Biochemist: The target is the protein component of ribonuclease P from Rippkaea orientalis. Which surface does our nanobody cover?

Target: MGLPKLNRLKSPREFQAVYQRGQRYQSDRLVLRVLWITDKTSNPAPTQFGIAISQKVSKKAVVRNRLKRQIKGAIRVLLPFIAPGAKIVISVRGNVSECQYEHFLRELKKLLIKAKIIYGHTREYFL

Starting nanobody: DVQLVESGGGLVQPGGSLRLSCAASESISSIDFMAWYRQGPGEQRELVAVIFGSTRTHYADSVKGRFTISRDNAKNMVYLLMSNLRPEDTAVYYCNRLGEDPWGQGTQVTVSS

The two are predicted to dock like this:
């Protein structure tokens, strides 16, 4: 199951813009690059995601495609909480050949919160 | 690992109500996501409700308007209030940190006349 079409980065030009101008956030296995789109029209566009897995990670397409599916699954679960208005490229780092969906979900949750892509209303946990 | 123990299930008539409880072995105040899942006989486990922080919630379409997720960080509890129950709500219900291991044993809800 892939991401909804409105949530997909589509062109090499969009990927390049995120690589060049996006802010970088990293964890043990994931790198997020986040580019906020500052269009002041009435509605910001849904946040779009691209997943880039280098042949340096694995030369086998079946492995790279499995990793992409696992990361997409984690994004899909989080979509209801994701703020609009960004373009995000997710890549992998470190040794990910043995990583499973749960590892990506844990790290992605933390990175998206740190990048303020997922956030709640103003509140205090320790009143 | 945080252990999660579900309770509050049982046999209920259609249209009835139940409140499920989830007791955590450690403080949950720093845990961003808590969720309820359910699994019917022969089915895959499905996400029912999610709470992020204390106020942001999301529900599966099949339960929207009937179920309410909440959390009480002081008591280390997560709740699922289920109203207007239907036979198709029959399932084992699980409390979980939104897809992370470990999973508890769950609590059985059976809606039957």
């Amino acid at each position: 199951m892939g991401l909804p079409k409105l949530n997909r980065l589509k062109s090499p030009r969009e990927f390049q813009a995120v690589y060049q101008r996006g802010q970088r956030y990293q964890s043990d296995r994931l790198v997020l690059r986040v580019l906020w789109i500052t269009d002041k029209t009435s509605n910001p566009a849904p946040t779009q995601f691209g997943i880039a897995i280098s042949q340096k990670v694995s030369k086998k397409a079946v492995v790279r495609n499995r990793l992409k599916r696992q990361i997409k699954g984690a994004i899909r679960v989080l979509l209801p909480f994701i703020a609009p208005g960004a373009k995000i490229v997710i890549s992998v780092r470190g040794n990910v050949s043995e990583c499973q969906y749960e590892h990506f979900l844990r790290e992605l949750k933390k990175l998206l919160i740190k990048a303020k892509i997922i956030y709640g209303h103003t509140r205090e946990y320790f009143l | 690992d945080v252990q999660l123990v579900e309770s509050g299930g049982g046999l209920v008539q259609p249209g009835g109500s139940l409140r499920l409880s989830c007791a955590a072995s450690e403080s949950i105040s720093s845990i961003d996501f808590m969720a309820w899942y359910r699994q019917g006989p022969g089915e895959q486990r499905e996400l029912v409700a999610v709470i992020f922080g204390s106020t942001r919630t999301h529900y599966a379409d099949s339960v929207k308007g009937r179920f309410t997720i909440s959390r009480d960080n002081a008591k280390n509890m997560v709740y699922l209030l289920m109203s207007n129950l239907r036979p198709e709500d029959t399932a084992v219900y699980y409390c979980n940190r939104l897809g992370e291991d470990p999973w508890g044993q769950g609590t059985q809800v059976t809606v039957s006349s």

Structural biologist: It covers two helical stretches of the target, one bearing Val77, Leu78, Pro80 and Phe81, the other Arg106, Lys109 and Ile113, plus the loop around Tyr119. Numbering is sequential along each chain, without an antibody scheme. All structures and binding changes here are computed, and none is measured.

Biochemist: The first variant is Ser29→Asn + Phe52→Asn. The binder's Ser29, in CDR1, has no steady contact, while Phe52, in CDR2, lies against the target's Phe81, Ile118, Tyr119 and Gly120. Would predicted binding remain the same?

Structural biologist: No, it would increase, making this the working design. Asn52 keeps Phe81 and hydrogen-bonds to the Tyr119 backbone, while Asn29 only grazes the target's His121. The binder's Arg56 also gains Tyr119, and its His58 trades Pro80 for Val77. An amide may suit the exposed loop backbone, though neither substitution is tested alone.

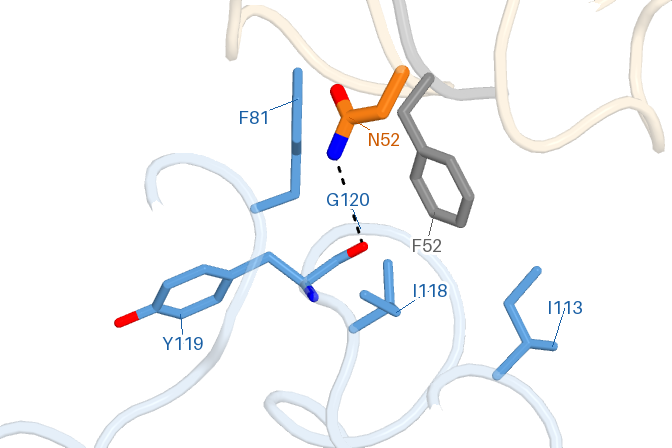
Phe52→Asn near the target's Phe81, Ile118 and Tyr119, with the old side chain gray, the new one orange and target residues blue. Each close-up shows one of several predicted models, with close polar atoms joined by dashes; some don't hold up in repeat predictions, and the text doesn't count them.

Biochemist: Asp32, in CDR1, rests against the target's Ile113. Does Asp32→Ser tend to improve or spoil modelled binding?

Structural biologist: It seems to do neither, so Asp32 stays. Serine hardly reaches Ile113, suggesting that this contact contributes little.

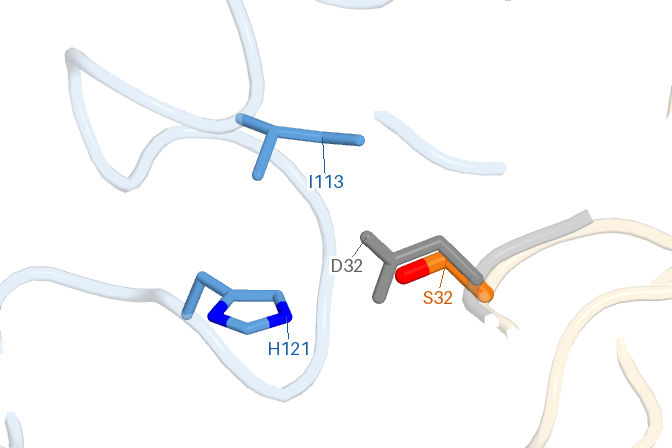
Asp32→Ser beside the target's Ile113 and His121.

Biochemist: Arg56, in CDR2, now hydrogen-bonds to the target's Pro80 backbone and leans on Phe81 and Tyr119. Is it true that Arg56→Gly would leave predicted binding unaffected?

Structural biologist: No, it would drop sharply. Glycine only brushes Phe81, and the binder's Phe33 loses the target's Leu78. Arginine probably matters because it can both cover aromatic rings and donate a hydrogen bond.

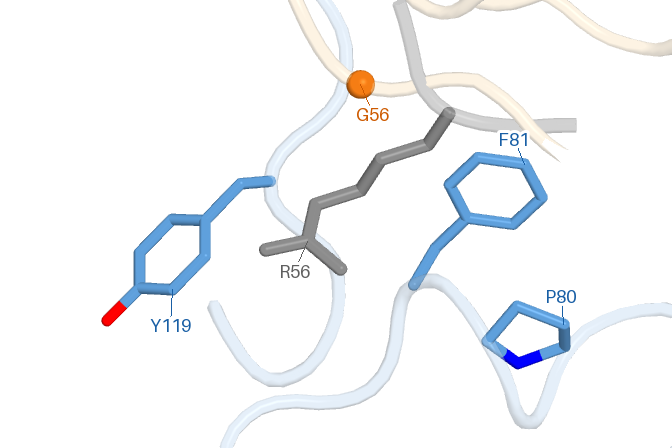
Arg56→Gly with the target's Pro80, Phe81 and Tyr119.

Biochemist: Take Asp32→Gln + Arg97→His. Asp32 touches the target's Ile113, and Arg97, in CDR3, makes a backbone hydrogen bond to its Lys109. Would computed binding hold steady?

Structural biologist: No, it would fall a long way. The nanobody cannot be placed reliably, so no contacts explain the loss, and either substitution could be responsible.

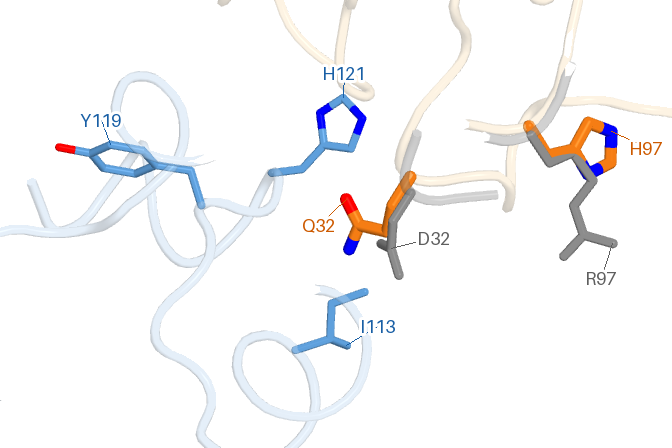
Asp32→Gln + Arg97→His with the target's Ile113, Tyr119 and His121.

Biochemist: Ile31→Ser + Arg56→Asn alters a CDR1 residue with no steady contact and the arginine spanning the target's Pro80, Phe81 and Tyr119. Is that expected to help or harm binding?

Structural biologist: To harm it greatly, and the binding position becomes uncertain. Losing the arginine could suffice, given the glycine result, but Ser31 may contribute.

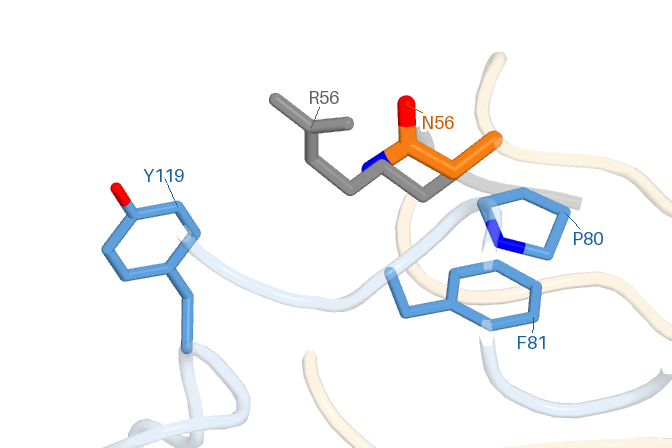
Arg56→Asn near the target's Pro80, Phe81 and Tyr119.

Biochemist: Thr57, in CDR2, just skims the target's Pro80 and Phe81. Would Thr57→Ser leave predicted binding unaffected?

Structural biologist: Yes, essentially, and threonine stays. Serine skims the same pair, so the missing methyl group apparently does little at the interface.

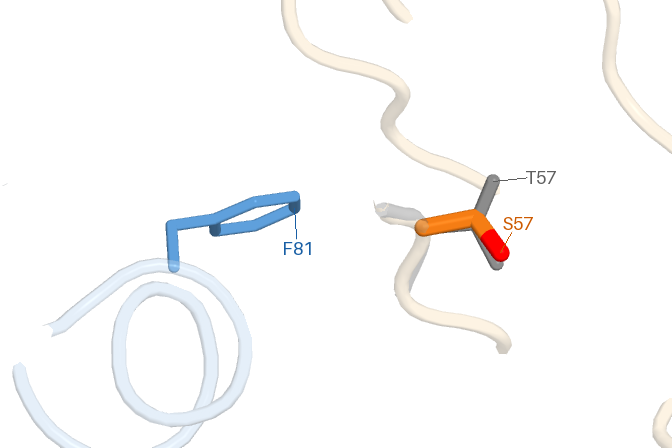
Thr57→Ser near the target's Phe81.

Biochemist: Its neighbor His58 sits against the target's Val77 and Phe81. If His58→Tyr were the only difference, would modelled binding remain the same?

Structural biologist: No, it would increase, and Tyr58 joins the working design. The partners are unchanged, but the larger, less polar ring plausibly covers this hydrophobic patch better.

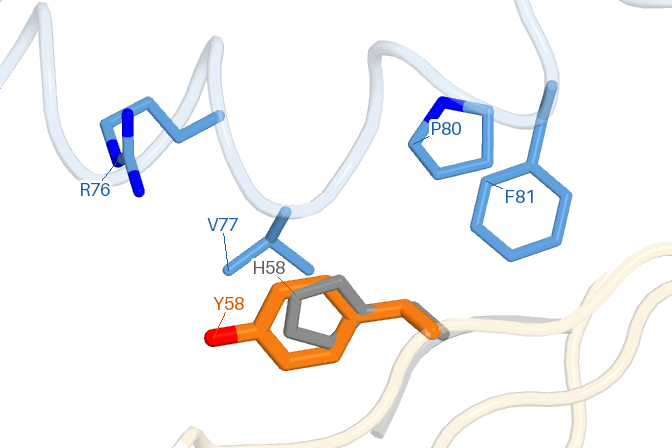
His58→Tyr with the target's Arg76, Val77, Pro80 and Phe81.

Biochemist: Arg56→Leu puts a hydrophobic side chain where arginine meets the target's Pro80, Phe81 and Tyr119. Does it improve or spoil predicted binding?

Structural biologist: It spoils it badly. Leucine retains Phe81 but loses Tyr119 and the hydrogen bond, and the binder's Phe33 again leaves Leu78. Hydrophobic contact alone seems insufficient here.

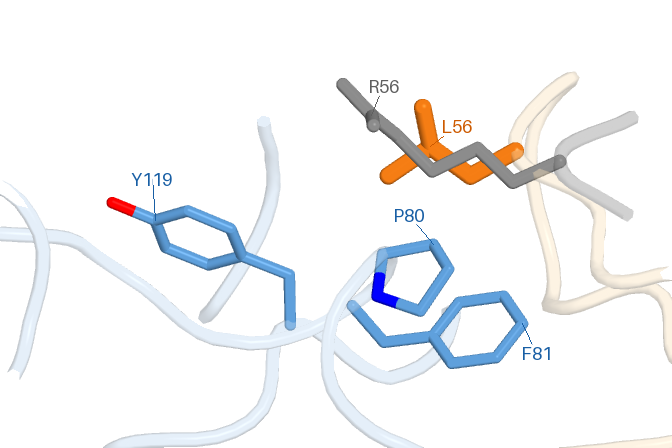
Arg56→Leu beside the target's Pro80, Phe81 and Tyr119.

Biochemist: Leu98, in CDR3, nestles against the target's Leu105 and Lys109, with a backbone hydrogen bond to the latter. Is computed binding indifferent to Leu98→Ile?

Structural biologist: No, it drops steeply. Isoleucine keeps those contacts, but the binder's Arg97 loses its bond to Lys109, and its Glu100 leaves Arg106. Branching next to the backbone may unsettle CDR3.

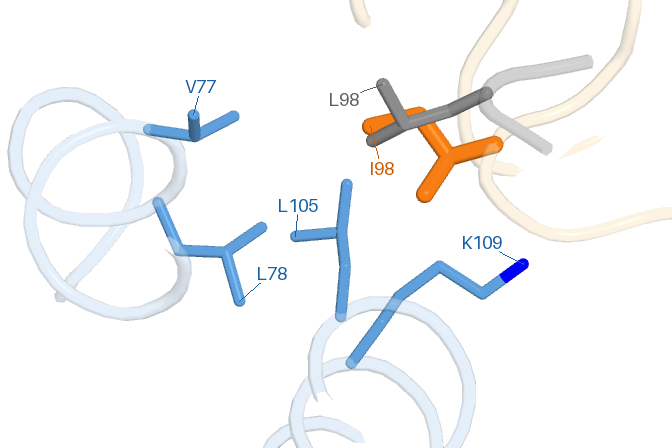
Leu98→Ile among the target's Val77, Leu78, Leu105 and Lys109.

Biochemist: Consider Arg56→Ser + Glu100→Asp. Arg56 holds the target's Pro80, Phe81 and Tyr119; Glu100, in CDR3, touches its Arg106 and forms salt bridges with Lys109 and Lys110. Would predicted binding stay level?

Structural biologist: No, it would decrease greatly. Ser56 keeps only Phe81, while Asp100 loses both salt bridges and scarcely meets Arg106. Both side chains look too short, although their effects cannot be separated.

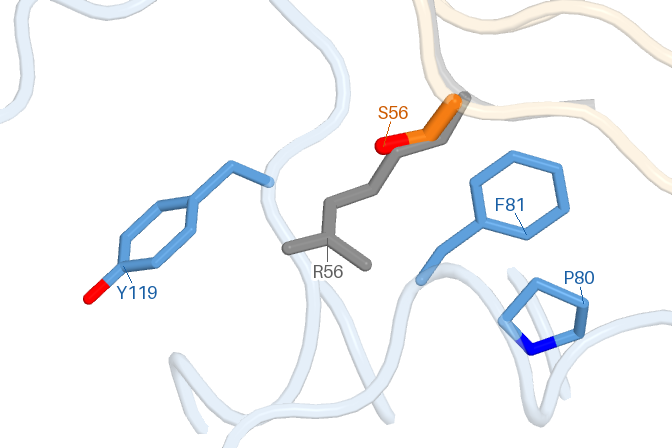
Arg56→Ser with the target's Pro80, Phe81 and Tyr119.

Biochemist: Arg56→Ile + Leu98→Trp changes that same arginine and the leucine against the target's Leu105 and Lys109. Does modelled binding gain or suffer?

Structural biologist: It suffers heavily, and no trustworthy arrangement emerges. Tryptophan might crowd the helix, but removing Arg56 could explain the loss by itself.

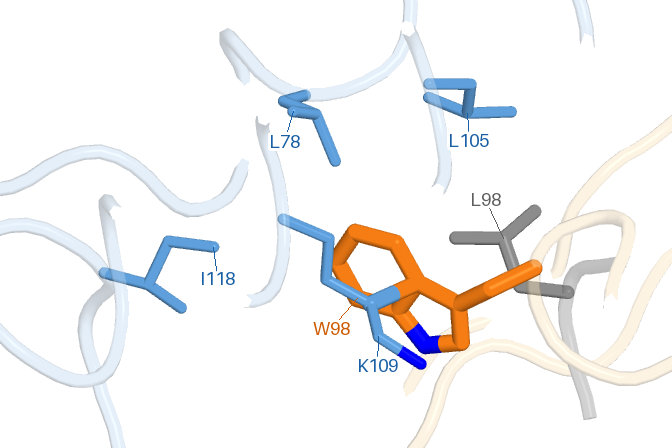
Leu98→Trp near the target's Leu78, Leu105, Lys109 and Ile118.

Biochemist: Next comes Asn52→Arg + Gly99→Ala. Asn52 contacts the target's Phe81, and Gly99, in CDR3, makes a backbone hydrogen bond to its Arg106. Is predicted binding unaffected?

Structural biologist: No, it drops. Arg52 reaches Ile118 and hydrogen-bonds to the Phe81 and Tyr119 backbones, while Ala99 adds Leu105. Yet the binder's Asp32, Phe33 and Arg56 lose Ile113, Leu78 and Tyr119, respectively. Arg52 may displace its neighbors, though this pair cannot establish that.

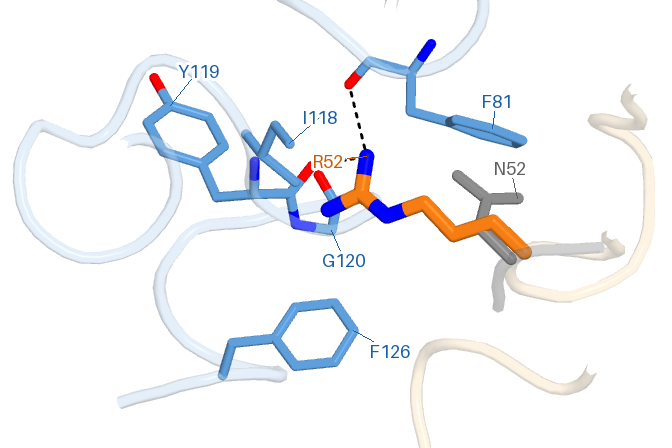
Asn52→Arg with the target's Phe81, Ile118, Tyr119 and Gly120.

Biochemist: With Arg56→Ser + Leu98→Met, we again alter the residues facing the target's Pro80, Phe81 and Tyr119, and its Leu105 and Lys109. Would computed binding remain the same?

Structural biologist: No, it would be much weaker. Ser56 retains just Phe81; Met98 keeps both partners but loses the backbone hydrogen bond. The missing arginine is a likely cause, leaving methionine's own effect unclear.

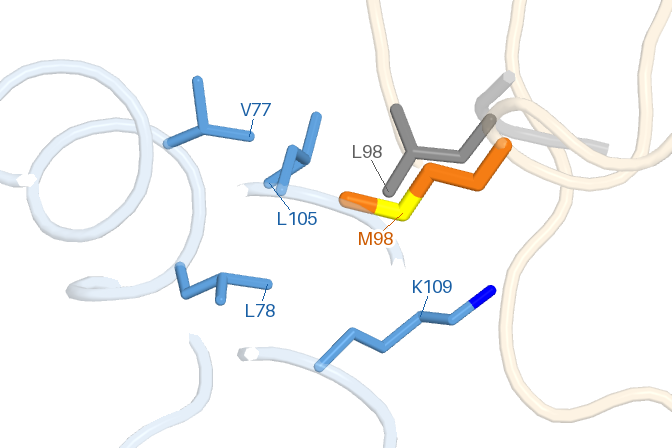
Leu98→Met among the target's Val77, Leu78, Leu105 and Lys109.

Biochemist: Asp32→His + Asn52→Gln enlarges the residues touching the target's Ile113 and Phe81, respectively. Does that tend to improve or spoil predicted binding?

Structural biologist: It spoils it severely, leaving the complex too uncertain to read contacts from. Space near the target's loop may be tight, but that is conjecture.

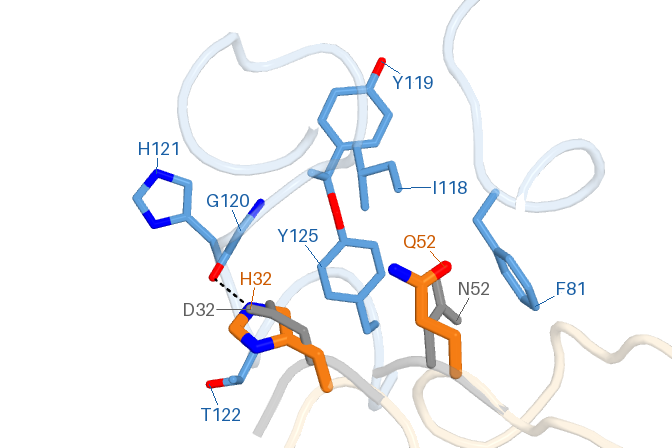
Asp32→His + Asn52→Gln near the target's Phe81 and its loop from Ile118 to His121.

Biochemist: Asp32→Ser + Gly99→Ala changes the aspartate on the target's Ile113 and the glycine bonded to its Arg106. Is it true that modelled binding is unaffected?

Structural biologist: No, it rises, and both substitutions enter the working design. Ser32 meets the target's His121, while Ala99 keeps the backbone bond and adds Leu105. Serine alone was neutral earlier, which hints that alanine's methyl group fills a small gap, but Ala99 is never tested singly.

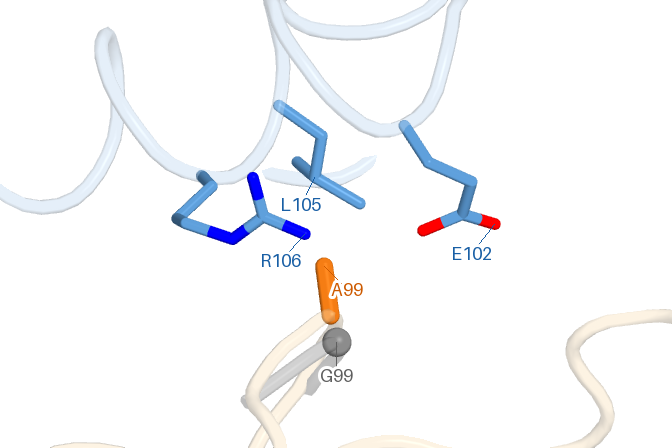
Gly99→Ala beside the target's Glu102, Leu105 and Arg106.

Biochemist: Tyr58 now covers the target's Val77, Pro80 and Phe81. With Tyr58→Leu as the only difference, would predicted binding remain the same?

Structural biologist: No, it would decrease. Leucine touches all three, so the contacts offer no explanation; perhaps a broad ring fits this patch more closely.

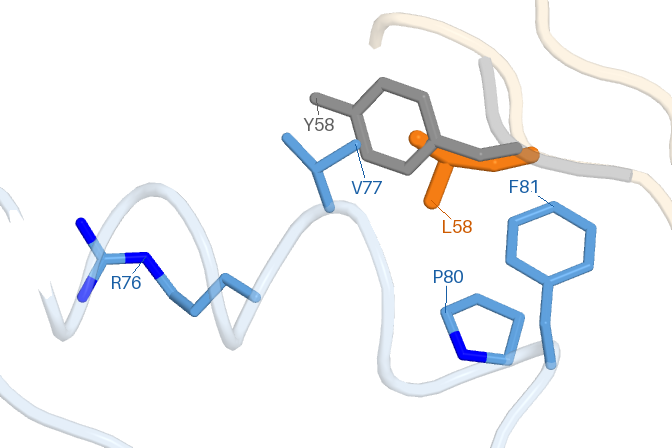
Tyr58→Leu with the target's Arg76, Val77, Pro80 and Phe81.

Biochemist: Now Phe33→Tyr + Arg97→Pro. Phe33, in CDR1, sits among the target's Leu78, Phe81, Lys109 and Ile118, and Arg97 has its backbone bond to Lys109. Is binding expected to improve or worsen?

Structural biologist: To worsen greatly. Tyr33 gives up Leu78 and Lys109 and hydrogen-bonds to the Tyr119 backbone, while the binder's Asn52 and Arg56 lose their links to Tyr119. Pro97 loses the Lys109 bond. The hydroxyl may pull the ring from its hydrophobic seat, or proline may distort CDR3.

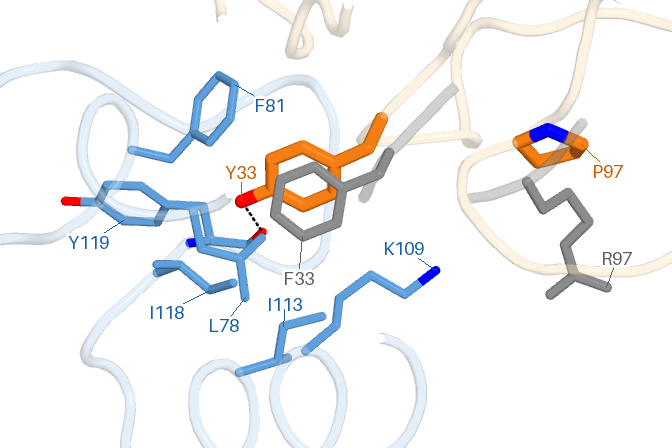
Phe33→Tyr + Arg97→Pro with the target's Leu78, Phe81, Lys109, Ile118 and Tyr119.

Biochemist: Leu98 still lies against the target's Leu105 and Lys109. With Ala99 beside it, would Leu98→Ile leave computed binding unaffected?

Structural biologist: No, it would drop. Isoleucine keeps both partners but loses the backbone bond to Lys109, and Ala99 comes away from Leu105. Again, the altered shape seems to disturb the surrounding loop.

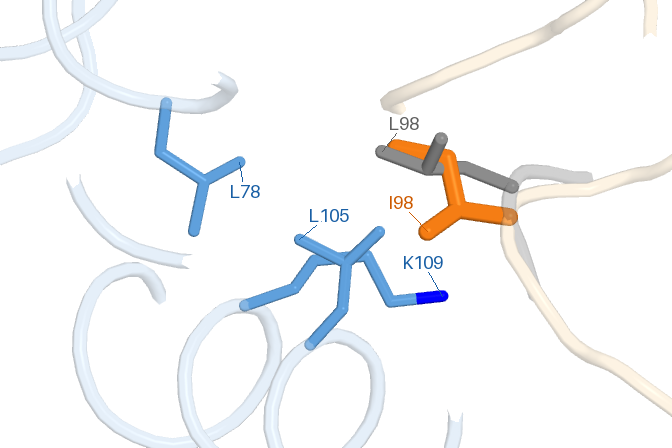
Leu98→Ile near the target's Leu78, Leu105 and Lys109.

Biochemist: Leu98→Phe places a ring at that same spot on Leu105 and Lys109. Would predicted binding hold?

Structural biologist: No, it would decrease. Phenylalanine additionally reaches the target's Val77 and Leu78, but the binder's Phe33 loses Leu78, Arg97 its Lys109 bond, and Glu100 its Arg106 contact. The ring apparently gains ground at its neighbors' expense.

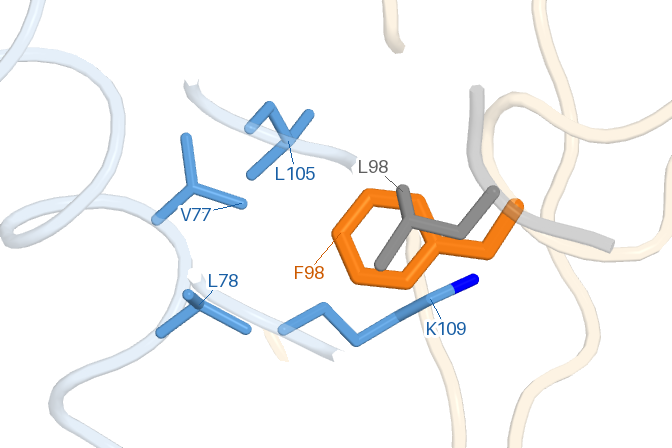
Leu98→Phe among the target's Val77, Leu78, Leu105 and Lys109.

Biochemist: Which design comes out best overall?

Structural biologist: The one carrying Ser29→Asn + Asp32→Ser + Phe52→Asn + His58→Tyr + Gly99→Ala. It is predicted to bind far better than the starting nanobody, with a confidently modelled interface.

Final nanobody: DVQLVESGGGLVQPGGSLRLSCAASESINSISFMAWYRQGPGEQRELVAVINGSTRTYYADSVKGRFTISRDNAKNMVYLLMSNLRPEDTAVYYCNRLAEDPWGQGTQVTVSS

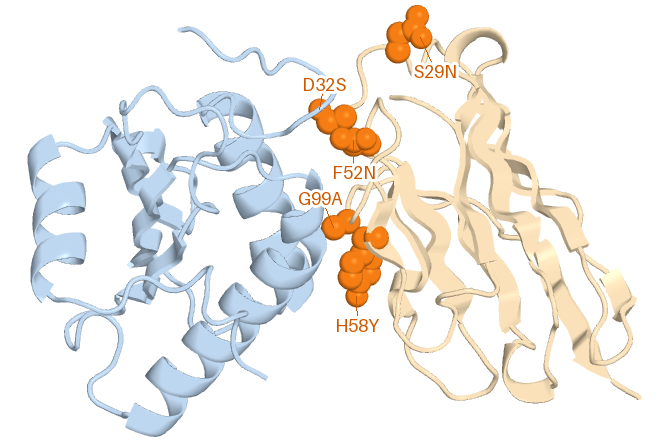
The whole final complex, with the target pale blue, the binder pale orange and side chains that differ from the start as orange spheres.

Biochemist: So what does this target want from a binder?

Structural biologist: The predictions favor surrounding the target's Phe81 with the binder's Phe33, Val50, Asn52, Arg56 and Tyr58. Position 56 needs arginine's reach and hydrogen bonding, as every variant lacking it fares far worse. Position 58 prefers tyrosine's broad ring over Val77 and Pro80, and a compact amide at 52 appears to suit the Tyr119 backbone.

Along the target's Leu105, Arg106 and Lys109, they favor leucine at binder position 98, probably alanine at 99, and glutamate at 100 to meet the positive charge, with CDR3's backbone hydrogen bonds intact. Serine is tolerated at 32 and 57. They argue against isoleucine or phenylalanine at 98 and, less certainly, against larger residues at 32, 33 and 52. On this surface, extra contacts seem to help only when the neighboring ones survive.